# Side-chain swaps in a minibinder against an Alistipes MmcQ/YjbR protein

A surface that mixes aromatic rings with lysines and arginines poses a chemical problem: a binder has to cover the nonpolar parts without burying charges that lack partners. The site considered here, on a MmcQ/YjbR family DNA-binding protein from Alistipes, presented such a mixture, much of it on loops.

Target sequence: MGNDWTKDFGFAREEIFRSEETLRTIRHIRASWGGEPEFLWEKFPDYAVFRRQDNAKWYAVILTVQAGKLGLADEGRTEILDIRADAETMARSLDFEHYFPGYHMNKRTWLTVRLDGSVPFGEIAPLIARSYELAGKK

Starting minibinder, 79 residues: MFEDYDLKNVTAEQAREEAEKLGIDDDDDDDIESFVFIQLDPVSPFMDWDYVDKKLSKMTNEEKLEYLAEQVREIAKEQ

Predicted complex (target, then binder):
């Protein structure tokens, strides 16, 4: 079995997230800001929170959701990224296919992005950087 | 999620304290609304979130925290 002893502590591991883009996103955040995912609730092990180290403000959340909760016709679950976004970015990005108002977040100031590979990572990375900056103004 | 609180008697002030622990306590109204959603979704799977979003958008931060505290108390009574 090769079990990692850390499974017993209830925190999400890379095995909880299946999407290549999710793993790429986590590695990108780690490389960019030293951010590690925080799993704040044992009961909800797929809520991965990323906070700035200098002020503890949230700038990214990664979670898995039923696609129907986003209004999608797809069946099953999809992995998503929640990030802060300014009004211009919200207005420009929302398409209700790849970009949605923040899931479980303020719908006016958070943006949800699917991590299913359909959005080029070159679009995702700058959005995360902007969210990190916006969290600094808090 | 209020893990160290008496859930049947949680108050708006305790809700504010919990938000502060999580780093969601600045004067930006948008962060408190997100805090309400984050705290309620795991414990209230049947809540009409479109209705709740519209309701919260008309509230001050203090009203949002009272709303959260009230919902947590109501959910705890059903446990």
């Amino acid at each position: 079995m090769g079990n990692d002893w850390t499974k017993d502590f209830g925190f999400a591991r890379e095995e909880i997230f299946r999407s290549e883009e999710t793993l790429r996103t986590i590695r990108h955040i780690r490389a960019s800001w030293g951010g590690e995912p925080e799993f704040l609730w044992e009961k909800f092990p797929d809520y991965a929170v990323f906070r700035r180290q200098d002020n503890a403000k949230w700038y990214a959340v990664i979670l898995t959701v039923q696609a129907g909760k986003l209004g999608l016709a797809d069946e099953g679950r999809t992995e998503i990224l929640d990030i802060r976004a300014d009004a211009e970015t919200m207005a420009r990005s929302l398409d209700f296919e790849h970009y949605f108002p923040g899931y479980h977040m303020n719908k006016r100031t958070w943006l949800t992005v699917r991590l299913d590979g359909s959005v080029p990572f070159g679009e995702i990375a700058p959005l995360i950087a902007r969210s990190y900056e916006l969290a600094g103004k808090k | 999620m209020f893990e160290d609180y008496d859930l049947k008697n949680v108050t708006a002030e305790q809700a504010r304290e919990e938000a502060e622990k999580l780093g969601i306590d600045d004067d930006d109204d948008d962060d408190i609304e997100s805090f309400v959603f984050i705290q309620l979704d795991p414990v209230s799977p049947f809540m009409d979130w479109d209705y709740v979003d519209k309701k919260l958008s008309k509230m001050t931060n203090e009203e949002k925290l009272e709303y959260l505290a009230e919902q947590v108390r109501e959910i705890a009574k059903e446990q």

All structures and binding outcomes were computed predictions, not measurements. A script chose the swaps, and each design was built on and compared with the best so far, called the reference. Swapped residues always belong to the binder.

## Design 1

Consider M1→K + G23→Q. Relative to the starting binder, predicted affinity was lowered. These loop swaps added a positive charge at the amino terminus and replaced a flexible glycine. Neither the start nor the variant could be placed reliably on the target, so contacts offered no explanation.

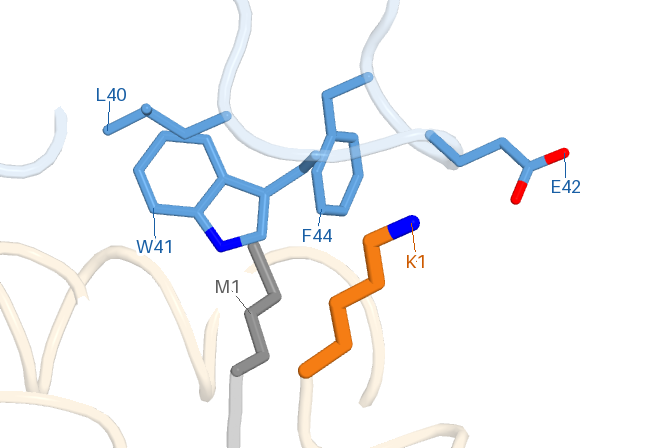
M1→K with target L40, W41, E42 and F44; in close-ups the old side chain is gray, the new one orange and target residues blue. The close-ups each come from a single predicted structure, whose polar contacts are dashed; the text follows the consensus of the predictions, so the two can differ.

## Design 2

In the D30→Y + S34→H variant, the modelled interaction was weakened. Both swaps put rings in place of small polar side chains on binder helix 2. The binding geometry was uncertain before and after, leaving the cause unknown, and the start remained the reference.

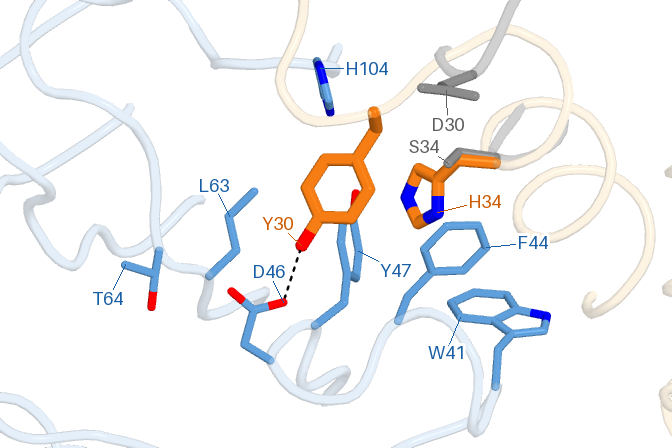
D30→Y + S34→H with target W41, F44, Y47 and H104, the old binder laid onto the new pose.

## Design 3

The prediction for I24→Y + F37→V was a setback. The binder gained an aromatic ring in a loop and lost one from helix 2. Again no dependable complex emerged from which to assign blame.

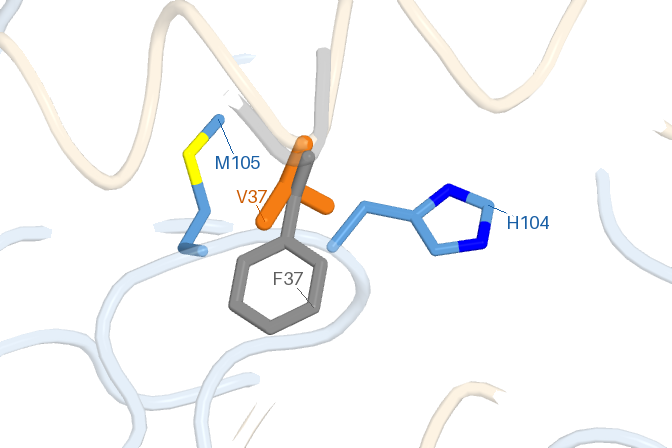
F37→V with target H104 and M105.

## Design 4

With D28→E + E33→Y + P42→I, predicted affinity was raised, and a credible binding geometry appeared. On binder helix 2, Y33 rested against target M105 and N106, while I42 met target W41, K43 and F44. In the preceding loop, binder E28 only grazed target K138.

Replacing proline may have regularized the helix while supplying a nonpolar partner for the aromatic rings, although no swap was tested alone. All three were carried forward in the new reference.

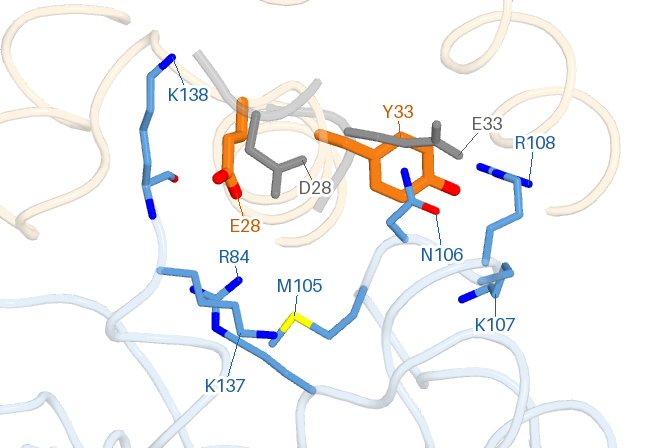
E33→Y and D28→E with target R84, M105, N106 and K138.

## Design 5

In the D41→M + P45→V variant, the computed interaction was greatly weakened. Binder D41, on helix 2, had lain against target F44 and H104 and hydrogen-bonded to the histidine, whereas loop residue P45 had made no lasting contact. The variant had no reliable placement. Losing the carboxylate's hydrogen bond was a plausible cause, though removing proline could also have loosened the loop.

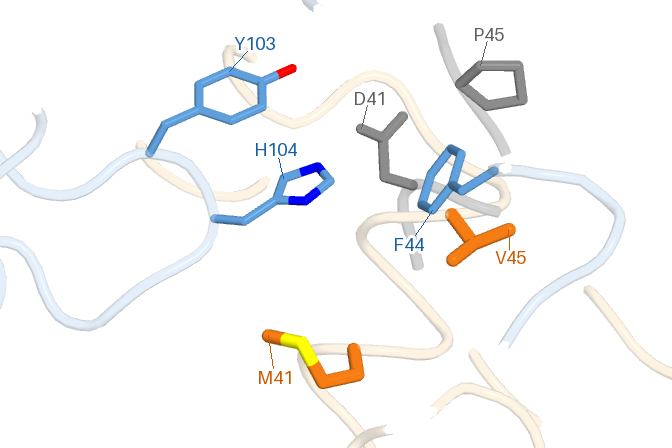
D41→M + P45→V with target F44, Y103 and H104, the variant laid onto the earlier design's pose.

## Design 6

L22→E + D30→L amounted to a large predicted setback. Binder L22, on helix 1, had touched target W58 and made backbone hydrogen bonds to target R51 and W58. Binder D30 had hydrogen-bonded to target N106. With a charge replacing the leucine and a hydrocarbon replacing the acceptor, the complex became uncertain; either mismatch could have been responsible.

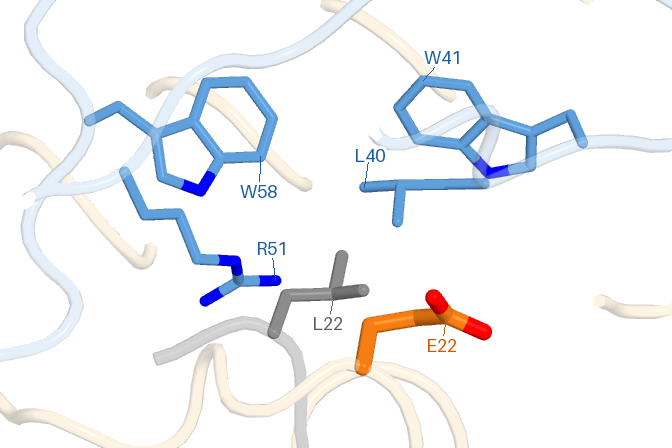
L22→E with target L40, W41, R51 and W58.

## Design 7

Consider D31→E + Q39→E. Relative to the reference, predicted affinity was raised substantially. On helix 2, binder D31 had formed salt bridges with target K57 and R84. The longer E31 kept the R84 pairing, lay against target W58 and hydrogen-bonded to its backbone. Binder Q39 had only brushed target W41, whereas E39 formed a hydrogen bond with it.

Elsewhere, binder L22 exchanged target W58 for W41. The glutamates probably offered well-placed acceptors to the two tryptophan residues, but their shares of the gain were not separable. This design became the reference.

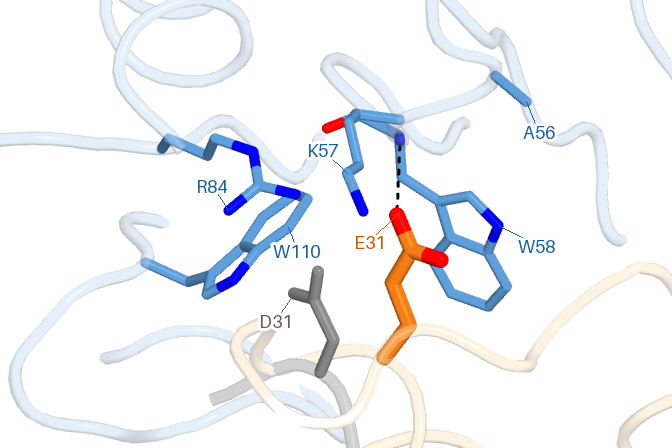
D31→E with target K57, W58, R84 and W110.

## Design 8

In the E31→V + Y33→Q + D53→E variant, the modelled interaction was sharply weakened. V31 touched target W58, M105 and W110 but gave up glutamate's hydrogen bond and salt bridge. Q33 traded tyrosine's packing for a hydrogen bond to the backbone of target M105. On helix 3, E53 paired with target K107, whereas D53 had paired with R108. The new contacts apparently did not repay those lost.

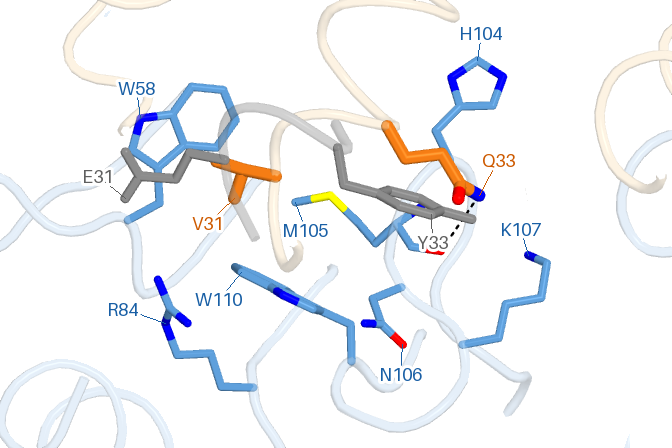
E31→V and Y33→Q with target W58, R84, M105, N106 and W110.

## Design 9

The computed result for I38→Q + D41→Q + D53→W was a major setback. Binder I38, on helix 2, had sat among target W41, F44, Y47 and H104. Q38 stayed there and hydrogen-bonded to H104, but burying an amide among rings was probably costly. Binder Q41 lost aspartate's bond to target H104, and W53 lost the salt bridge to target R108. Any of these could have contributed.

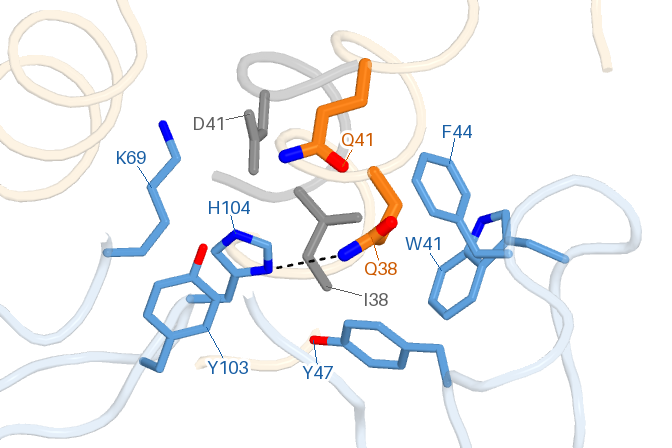
I38→Q and D41→Q with target W41, F44, Y47 and H104.

## Design 10

With E3→I + F37→W, predicted affinity was lowered. Binder loop position 3 made no persistent contact in either form, and W37 lay against target H104 as F37 had. The larger ring thus found no new partner, while the salt bridge from binder D53 shifted from target R108 to K107. That shift echoed design 8, though it was not shown to cause the loss.

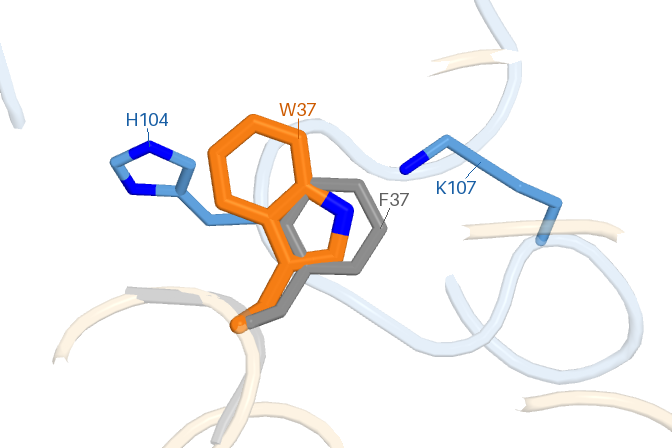
F37→W with target H104 and K107.

## Design 11

In the D26→L + Y33→M variant, the predicted interaction was strengthened. Binder loop residue D26 had formed a salt bridge with target K57, whereas L26 had no stable partner. Instead, binder D25 took over the salt bridge and E28 settled against the same lysine. M33 retained tyrosine's contact with target N106 but not M105, and binder M1 reached target K43.

Both swapped positions lost contacts, so direct interactions explained the gain poorly; a rearranged acidic loop may have helped. Both swaps entered the reference.

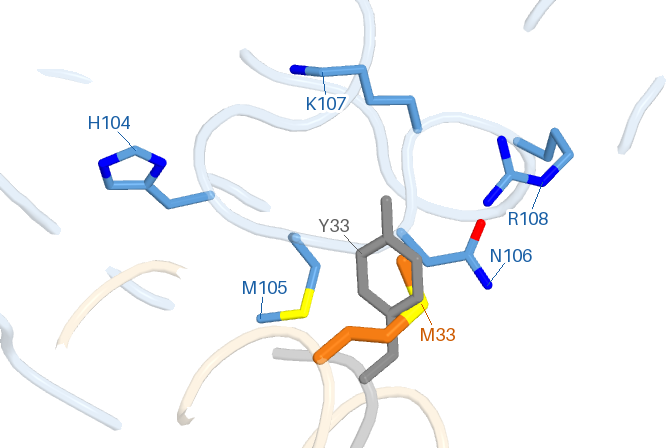
Y33→M with target H104, M105, N106 and K107.

## Design 12

W49→F + M59→K gave a severe predicted setback. On binder helix 3, W49 had leaned on target H104, which the smaller F49 scarcely reached. Loop position 59 had no consistent target contact with either side chain. Binder D30 and M33 also lost their hold on target N106. Reduced cover for the histidine may have mattered, but an effect of K59 on the binder's fold could not be excluded.

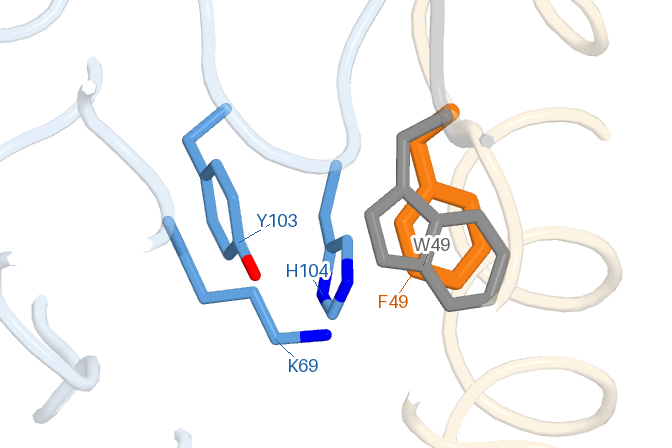
W49→F with target K69, Y103 and H104.

## Design 13

Consider L22→M + D53→N. Against the reference, expected affinity was lowered markedly. M22 kept leucine's contact with target W41 and added L40. N53 still touched target K107 but, being neutral, lost the salt bridge to R108. The hydrogen bond from binder D30 to target N106 also disappeared.

Glutamate, tryptophan and asparagine at binder position 53 had each forfeited the R108 pairing. This suggested that both charge and reach mattered, although each came with other swaps.

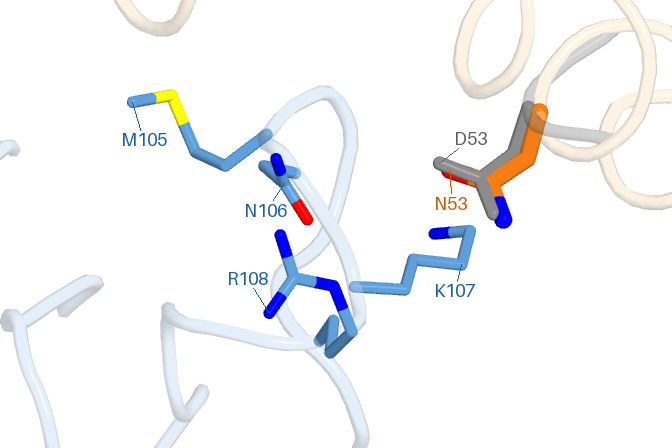
D53→N with target N106, K107 and R108.

## Design 14

In the L22→Y + S34→L variant, the computed interaction was much weakened. Y22 touched target L40 as well as W41. Binder S34 had fitted against target W58 and M105 while hydrogen-bonding to Y47. L34 extended the packing to target V61 and H104 but had no hydroxyl for that bond, and binder D30 again lost target N106. Added bulk may have nudged helix 2 away from its polar partners.

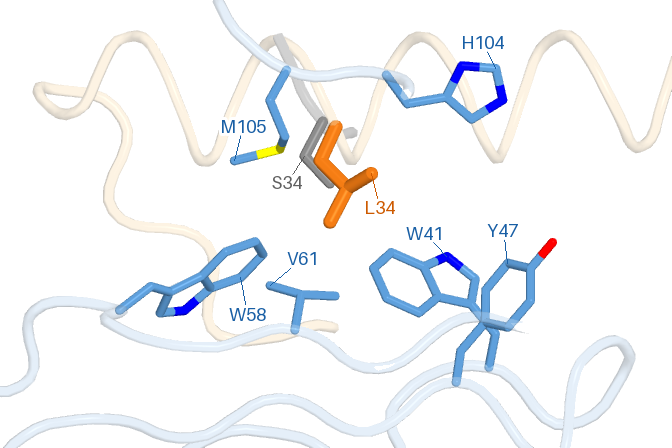
S34→L with target Y47, W58, V61, H104 and M105.

## Design 15

The modelled outcome of F37→L + W49→F was a setback. L37 touched target H104 and M105, as phenylalanine had, and F49 remained against H104, although binder D41 lost contact with target F44. Smaller side chains may have enclosed the histidine less well. The loss was milder than in design 12, hinting that W49→F alone had not accounted for that result.

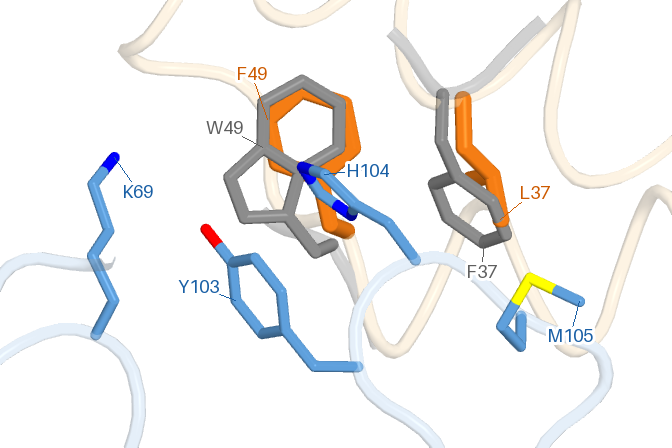
F37→L + W49→F with target Y103, H104 and M105.

## Design 16

With F37→L + T60→N, predicted affinity was lowered. L37 again kept phenylalanine's partners, and neither residue at loop position 60 engaged the target steadily. Binder S34 moved its hydrogen bond from target Y47 to the H104 backbone and left M105. Valine, tryptophan and leucine at binder position 37 had all accompanied losses, consistent with a preference for phenylalanine, though none was tested alone.

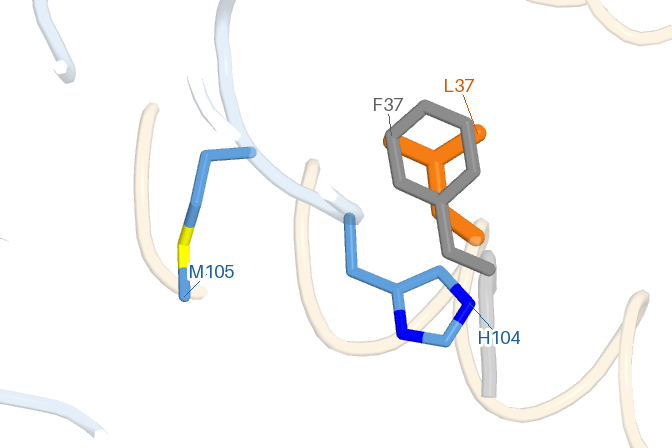
F37→L with target H104 and M105.

## The resulting binder

Design 11 was the best overall, with a confidently modelled interface and far better predicted binding than the start. It carried D26→L + D28→E + D31→E + E33→M + Q39→E + P42→I, position 33 having passed through tyrosine.

Final sequence: MFEDYDLKNVTAEQAREEAEKLGIDLDEDDEIMSFVFIELDIVSPFMDWDYVDKKLSKMTNEEKLEYLAEQVREIAKEQ

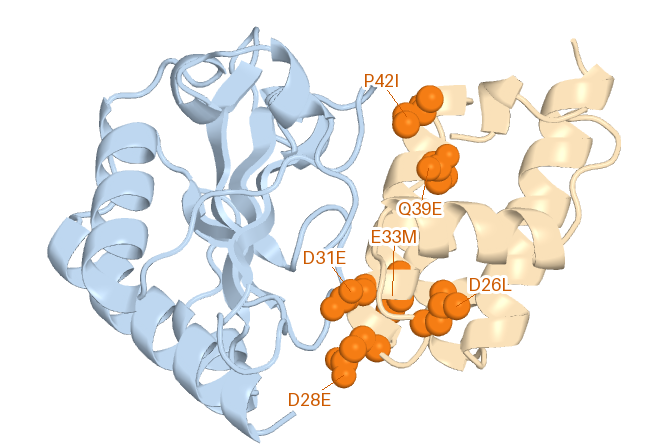
The final complex, with the target pale blue, the binder pale orange and side chains that differ from the start as orange spheres.

## What the predictions favored

Because swaps came in groups, preferences at single positions remained inferences. Binder helix 2 carried most of the interface, with nonpolar side chains facing the target's rings: I38 among target W41, F44, Y47 and H104, F35 against target W41, and F37 against target H104 and M105. Binder W49 also met that histidine, while I42 and M33 rested on target K43 and N106, respectively. On helix 1, binder L22 lay against target W41, and no replacement tried accompanied a gain.

Around this core, the predictions favored polar groups of particular reach. These paired binder D30 with target R84, N106 and W110, binder E31 with target W58, the small binder S34 with target Y47, binder E39 with target W41, and binder D41 with target H104. Further acids met basic residues, binder D25 and E28 at target K57 and binder D53 at target R108.

Designs fared worse in prediction when they removed the binder's acids at 30, 31, 41 or 53, lengthened D53, enlarged S34, made I38 polar, or resized F37 or W49. The favored binder combined a fitted nonpolar core with a largely acidic rim, and avoided trading its helical hydrogen bonds and salt bridges for extra hydrophobic bulk.